# Nanobody substitutions against a Paraburkholderia protein

The target is a carboxypeptidase-like regulatory domain-containing protein from Paraburkholderia.

Target sequence: MNKYPLVLEFVGRTDAGNDYLADVPVTISDSHGKDLLSTKSDGPFMLVSLPHGRYVVTATYNGNTRHREVNITGTMHAHEIFAWPM

Starting nanobody binder, numbered sequentially along its chain: QVQLQESGGGLVQAGGSLRLSCAVSGSISGINETGWYRQAPGKQREFVASILRLGITVYRDSVKGRFTISRDNAKNTVYLQMNSLKPEDTAVYYCNAEVRPSPGSPEYVDYWGQGTQVTVSS

This is the structural model for those sequences.
Amino acid sequence: MNKYPLVLEFVGRTDAGNDYLADVPVTISDSHGKDLLSTKSDGPFMLVSLPHGRYVVTATYNGNTRHREVNITGTMHAHEIFAWPM
Amino acid sequence: QVQLQESGGGLVQAGGSLRLSCAVSGSISGINETGWYRQAPGKQREFVASILRLGITVYRDSVKGRFTISRDNAKNTVYLQMNSLKPEDTAVYYCNAEVRPSPGSPEYVDYWGQGTQVTVSS
């Protein structure tokens, strides 16, 4: 966990709390829209190593697409949570 | 709470243009992303375009080069300029805002407009 600058988490929101999601399609692109990584998550967490820079992370669940702007620096770890209503 | 009101839909011939507007009101300071989805009858709702908090724009591949999203912060309004329209663009277009209630919050809340019909005749 600690050697990865970016952690992605995928949850569904229910009345009873959060359900963890798997097999979520994820794309990471640079700030110009060039796709750098396109995959599905294995489980509810995805650990990402990326060079310093600005990125957009895109994740889709049940037709609802969410984007996160992330800035990868040498001094910070980012944790981005994608949550969808279920 | 955030309220969204779409306008600008209508009937247009293929090759034509429309400009959709989404007026955003309420507690707007936590908006992370404002954008457009569309849904044709019998199909799953799909992402079209959005503008992120810091101004990065994102587009569905099939609309890149034809659609342009923009924001007027003074009017709290997001626009979708749709050029070179095709019959395949026919759908109800929904404005969506994703809101993070506080800067460090892991939680996000979606708000949706009521939709505006876009019909492109061949």

All structures and binding outcomes here are computed, not measured.

## E98→L

Should E98→L bind worse than the parent sequence, the best design so far?

Prediction: Yes, worse. In the binder's CDR3, E98 packs against target R66 and forms salt bridges with R66 and R68. With leucine, no reliable pose emerges, plausibly because these arginines lose a negative partner. The starting design remains the parent sequence.

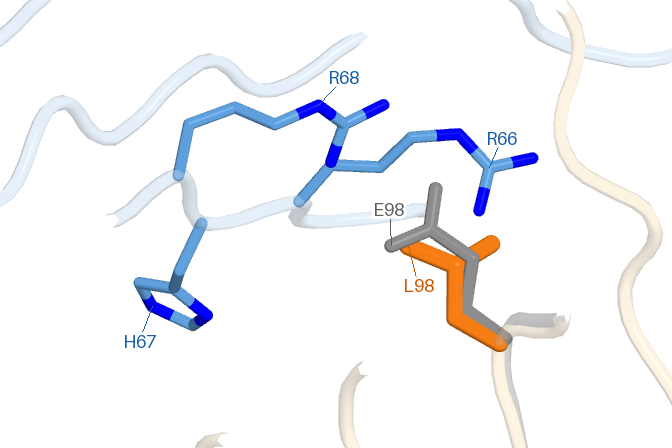
E98→L overlaid on the earlier pose near target R66, H67 and R68, with the old side chain gray, the new one orange and target residues blue. Only one of the repeated predictions is pictured each time, with dashes for its possible hydrogen bonds; the text goes by what most predictions agree on, which may be fewer bonds.

## L54→Y + R100→H

What is the net effect of L54→Y + R100→H on binding?

Prediction: Essentially none. In CDR2, tyrosine keeps leucine's packing against target E69 but loses the backbone hydrogen bond. In CDR3, histidine replaces a like-charge encounter with target R68 with a hydrogen bond, while binder Y108 gains packing on target W84 and P85. Gains and losses may cancel, and neither substitution is kept.

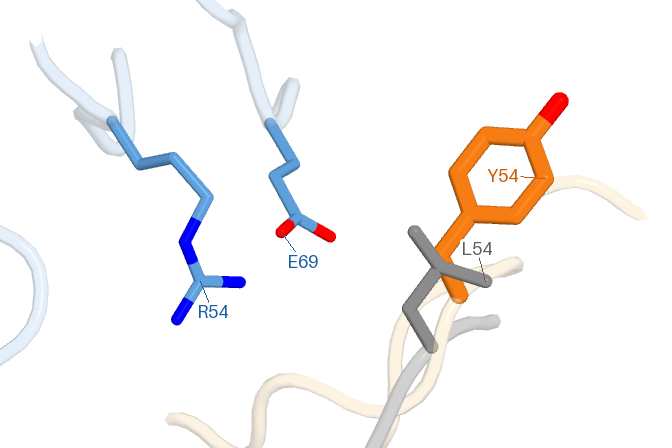
L54→Y beside target R54 and E69.

## Y108→E

Is Y108→E affinity-enhancing, affinity-reducing or affinity-neutral?

Prediction: Affinity-neutral. This CDR3 tyrosine rests against target R68. Glutamate instead forms salt bridges with target R66 and R68, packs on R66 and hydrogen-bonds to R13 through its backbone. Binder E98 and D110 already supply negative charge here, so more may add little. The parent sequence stands.

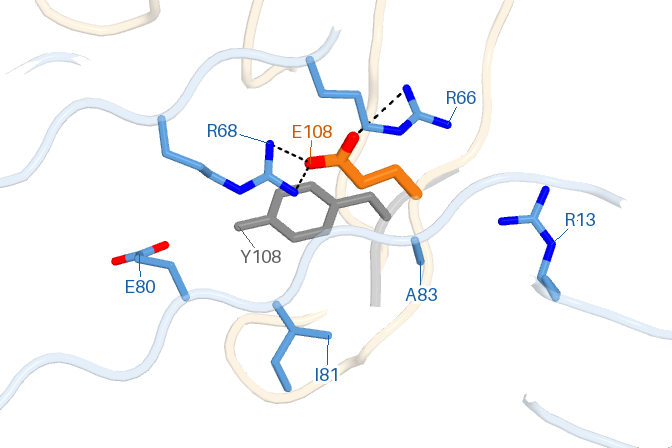
Y108→E with target residues including R13, R66 and R68.

## E107→L

Does E107→L strengthen, weaken or preserve binding?

Prediction: It preserves binding. The CDR3 glutamate only grazes target R13, whereas leucine packs against R13 and I81. Binder Y108 gains a backbone hydrogen bond to R13, but binder P106 loses its contact with I81. The loop seems to trade contacts without profit, and leucine is not adopted.

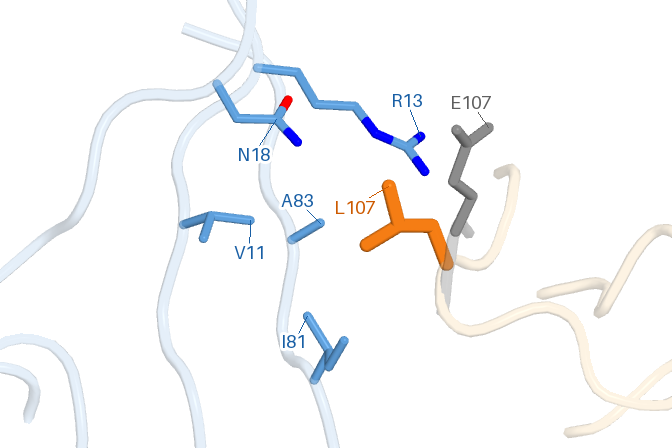
E107→L with target residues including R13 and I81.

## L54→T + E107→D

Does the L54→T + E107→D variant lose affinity?

Prediction: No, it gains affinity. Threonine still packs on target E69, and its hydroxyl offers a side-chain hydrogen bond in place of leucine's backbone one. Aspartate, though shorter than glutamate, turns a glancing contact with target R13 into a salt bridge. Either could explain the gain, and both enter the parent sequence.

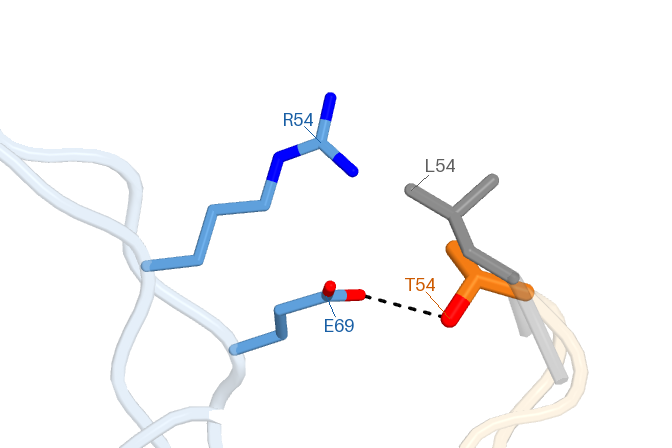
L54→T beside target R54 and E69.

## S50→R

Should S50→R bind worse than the parent sequence?

Prediction: Yes, worse. The small CDR2 serine hardly reaches target H67. Arginine packs against it, but binder E33 loses its hydrogen bond and packing with that histidine, and binder L52 moves from H67 to target V56. The long side chain appears to crowd out useful neighbours, so serine stays.

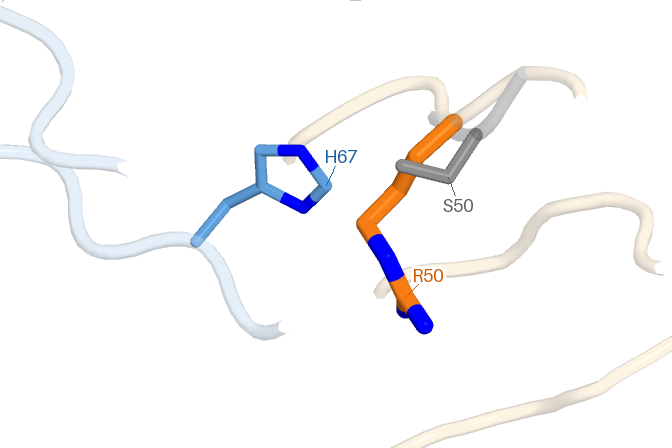
S50→R beside target H67.

## R100→Y + V109→E

What net effect does R100→Y + V109→E have on binding?

Prediction: No appreciable effect. Tyrosine removes the positive charge near target R68 and both packs against and hydrogen-bonds to that arginine. CDR3 position 109 makes no lasting target contact as valine or glutamate. The contacts look more favorable and do not explain the unchanged result. The pair is set aside.

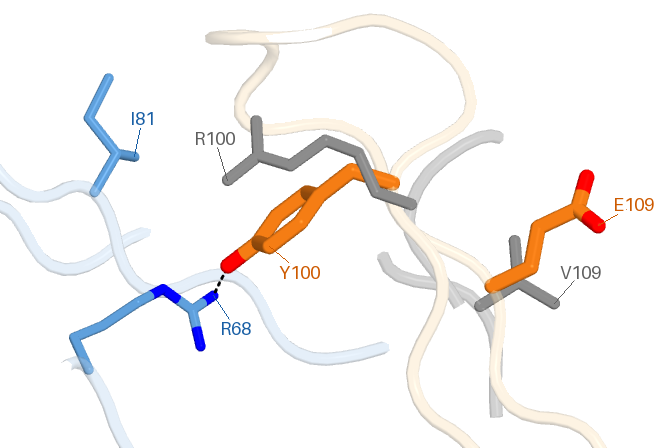
R100→Y + V109→E with target R68 and I81.

## V58→I

How does V58→I rate: affinity-enhancing, affinity-reducing or affinity-neutral?

Prediction: Affinity-neutral. Both side chains pack against target H67 from CDR2, although with isoleucine, binder L52 loses its own H67 contact. Extra hydrophobic bulk seems only to redistribute packing around the ring. The parent sequence is unchanged.

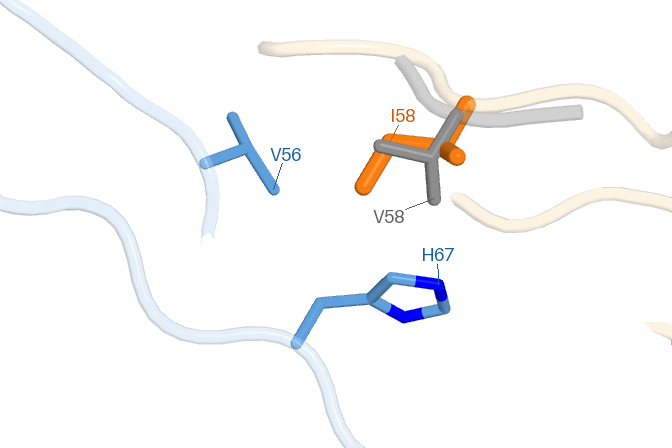
V58→I beside target V56 and H67.

## L52→V + E98→D

By your best estimate, does L52→V + E98→D strengthen, weaken or preserve binding?

Prediction: It weakens binding. In CDR2, leucine spans target H67 and E69, while valine reaches only H67. Aspartate retains glutamate's packing and its salt bridges to target R66 and R68. Binder Y108 gains a hydrogen bond to target E80, and binder R100 moves clear of R68. Lost packing or poorer salt-bridge geometry could outweigh these gains, but the trial cannot separate them. Neither substitution is kept.

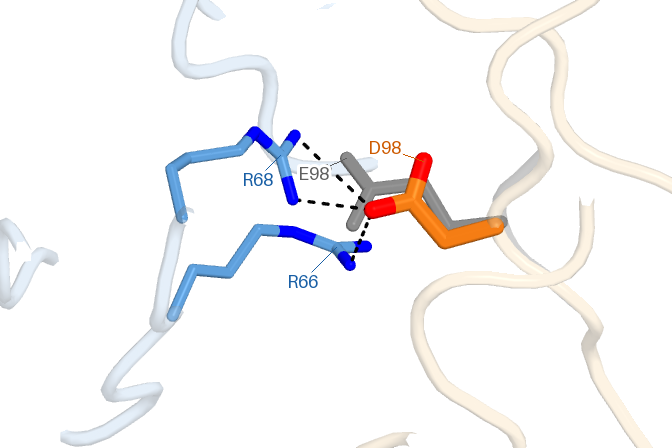
E98→D near target R66 and R68, with the old binder overlaid on the new pose.

## E98→F

Does E98→F cost the binder affinity?

Prediction: Yes, affinity is lost. Phenylalanine still packs on target R66 but cannot form glutamate's salt bridges to R66 and R68. A new salt bridge from binder R100 to target E80 does not compensate. Together with the leucine result, this suggests that hydrophobic contact cannot replace charge here. E98 stays.

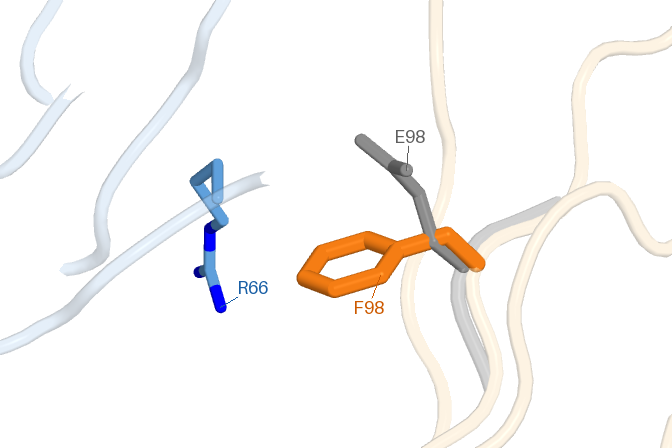
E98→F near target R66, with the old binder overlaid on the new pose.

## I56→G + Y108→I

Would I56→G + Y108→I bind worse than the parent sequence?

Prediction: Yes, worse. Glycine gives up the CDR2 isoleucine's packing on target E69, while isoleucine at 108 keeps tyrosine's contact with target R68. The binder shifts: its L52 leaves target H67, its R100 pairs with target E80, and its P106 gains packing on target H79 and a backbone hydrogen bond with I81. A looser, more flexible CDR2 may be responsible, though neither substitution is tested alone. Both are dropped.

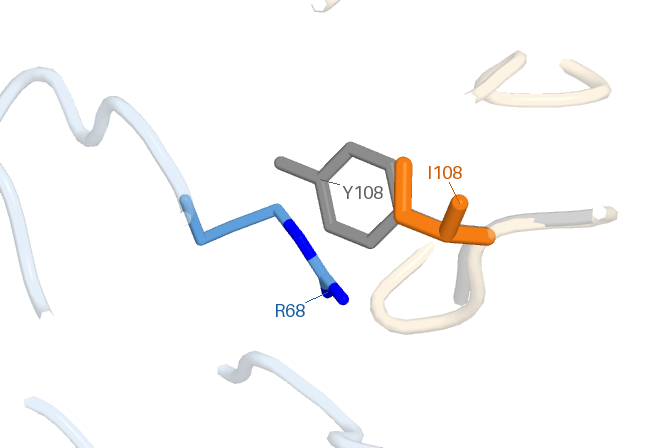
Y108→I near target R68, with the old binder overlaid on the new pose.

## P106→L

What is the net change in binding with P106→L?

Prediction: Essentially none. Leucine packs against target I81 much as the CDR3 proline does, and binder R100 no longer sits close to target R68. In this pose, either nonpolar side chain seems adequate. Proline is retained.

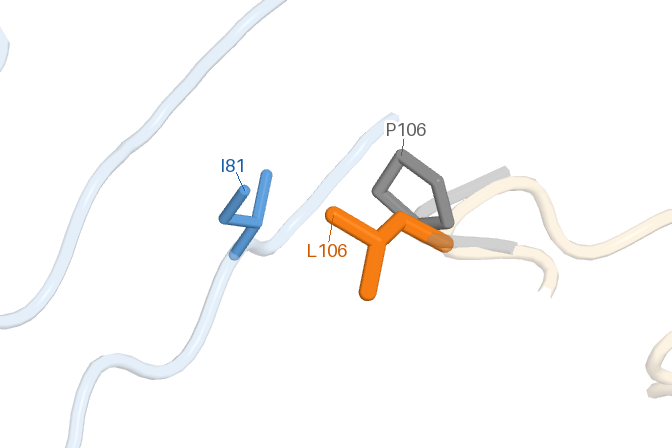
P106→L beside target I81.

## T54→I + E98→D

Is T54→I + E98→D affinity-enhancing, affinity-reducing or affinity-neutral?

Prediction: Strongly affinity-reducing. No dependable pose is found, so the new contacts are unknown. Isoleucine lacks the hydroxyl with which threonine bonds to target E69, and aspartate shortens the reach toward target R66 and R68. Both trials containing E98→D fare poorly, which casts suspicion on it without isolating it. The parent sequence stands.

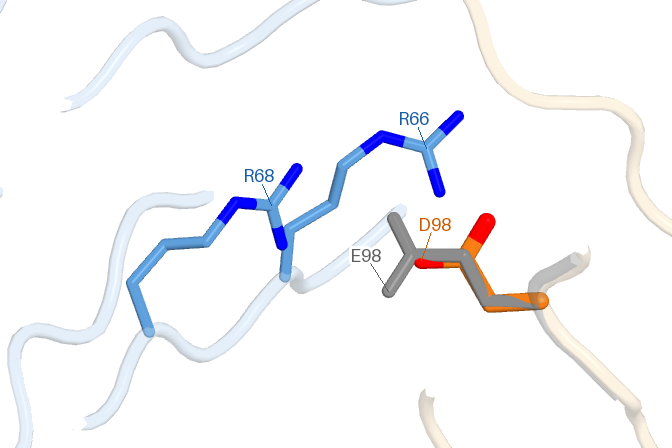
E98→D overlaid on the earlier pose near target R66 and R68.

## V58→D

Does V58→D strengthen, weaken or preserve binding?

Prediction: It strengthens binding greatly. Valine only packs on target H67, whereas aspartate also hydrogen-bonds to it. The pose shifts, with binder N32 and E33 bonding to the H67 backbone and the backbone of framework residue F47 bonding to target N64. Binder F47 leaves H67, binder I56 leaves target E69, and binder R100 moves away from target R68.

Since isoleucine brings no predicted gain here, the histidine seems to want a polar partner more than extra bulk. D58 joins the parent sequence.

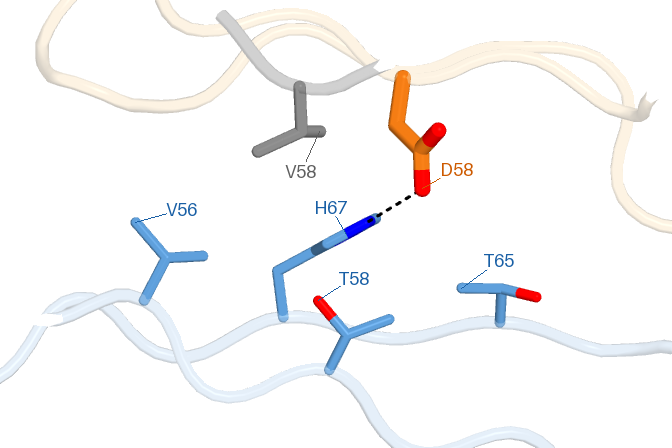
V58→D with target V56, T58, T65 and H67.

## D110→P

Does the D110→P variant lose affinity?

Prediction: Yes, a great deal. The CDR3 aspartate forms a salt bridge with target R66, while proline makes no sustained contact. Binder F47 returns to target H67, but the backbones of binder F47, R53 and Y108 lose hydrogen bonds to target N64, E69 and R13, respectively. Both the missing charge and proline's constraint on the loop may contribute. D110 stays.

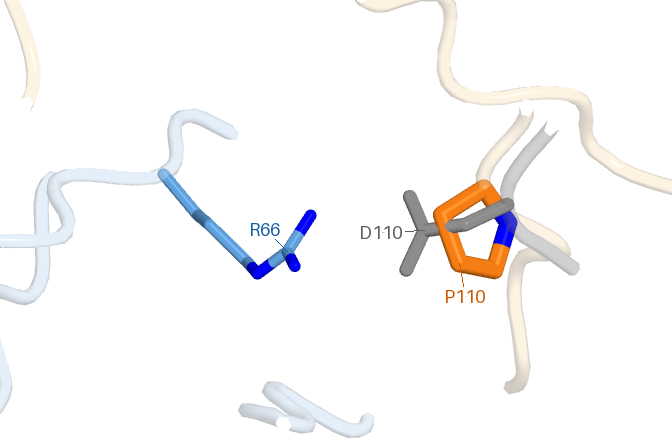
D110→P beside target R66.

## G30→R

Should G30→R bind worse than the parent sequence?

Prediction: No, about the same. Neither glycine nor arginine at this CDR1 position holds a contact with the target, so the added charge probably has nothing to act on. It is not carried forward.

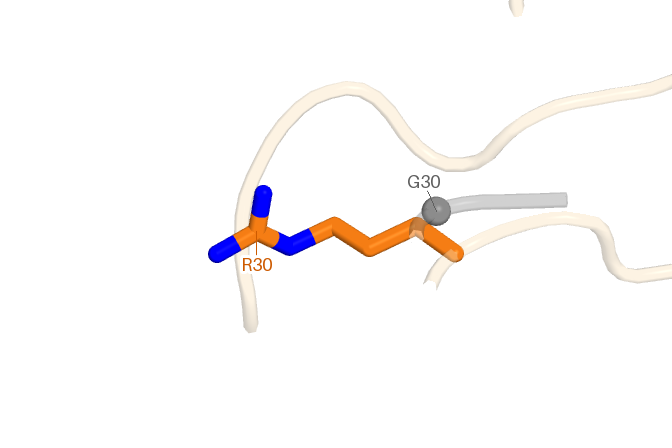
G30→R, with no target residue near enough to draw.

## N32→A

What is the net effect of N32→A on binding?

Prediction: A net gain. The CDR1 asparagine hydrogen-bonds to the backbone of target H67, while alanine merely brushes target E69. The contacts do not explain the improvement, though a smaller side chain might ease crowding or cost less to strip of water. A32 enters the parent sequence.

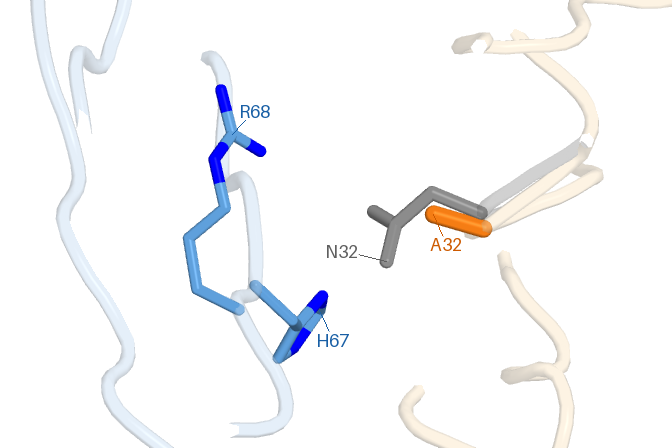
N32→A beside target H67 and R68.

## P106→V

Is P106→V affinity-enhancing, affinity-reducing or affinity-neutral?

Prediction: Affinity-reducing. Proline now packs on target H79 and I81 and shares a backbone hydrogen bond with I81. Valine keeps only the I81 packing. Binder Y37 and F47 pick up contacts with target T65, G63 and H67, but backbone bonds from binder F47 to target N64 and from binder T54 to target E69 disappear, as does binder D107's packing on I81.

Leucine is tolerated in the earlier pose, where proline does less, so the loss may reflect proline's larger role or valine's branched shape. P106 stays.

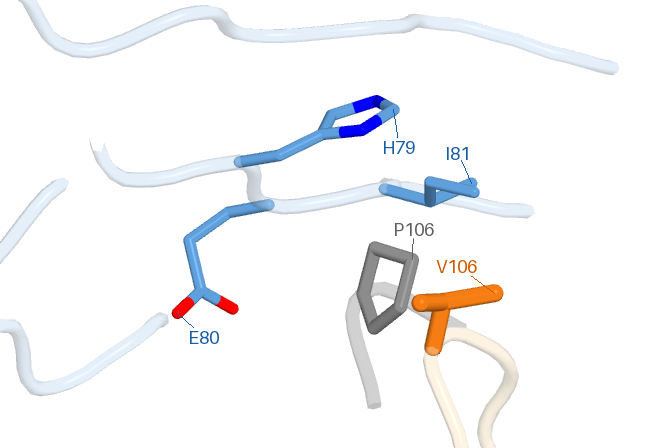
P106→V with target H79, E80 and I81.

## What the target wants from a binder

The best design carries N32→A + L54→T + V58→D + E107→D. It has a confidently modelled interface and is predicted to bind far better than the starting nanobody.

Final sequence: QVQLQESGGGLVQAGGSLRLSCAVSGSISGIAETGWYRQAPGKQREFVASILRTGITDYRDSVKGRFTISRDNAKNTVYLQMNSLKPEDTAVYYCNAEVRPSPGSPDYVDYWGQGTQVTVSS

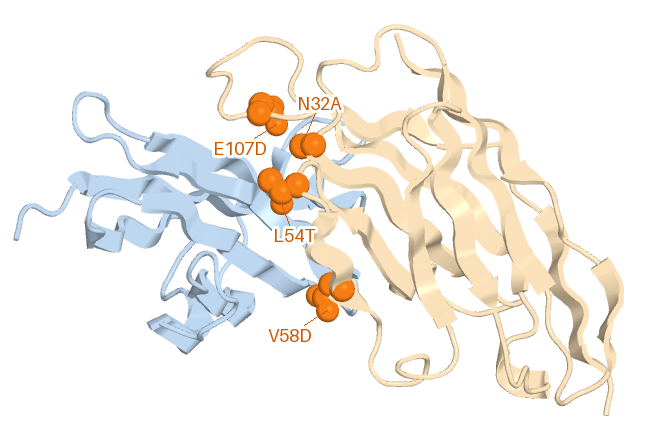
The final complex, with the target pale blue, the binder pale orange and side chains that differ from the start as orange spheres.

The predictions favor acidic side chains facing the target's arginines: binder E98 against R66 and R68, D110 against R66, and D107 against R13. Around target H67, they favor hydrogen-bonding partners at binder E33 and D58, packing from L52, and small residues at 32 and 50. Binder T54 offers a hydroxyl to target E69, although its benefit is seen only together with D107.

Binder P106 fits against target H79 and I81. In the final model, binder R100 and Y108 also engage target E80, and framework residues Y37 and F47 rest on target N64.

The predictions argue against hydrophobic residues at binder position 98, arginine at 50, valine at 106 and proline at 110. Shortening L52, I56 or E98 is also suspect, though these changes appear only in pairs. Extra charge at 30 or 108 brings no predicted benefit, and an added contact alone is no guarantee of a better design.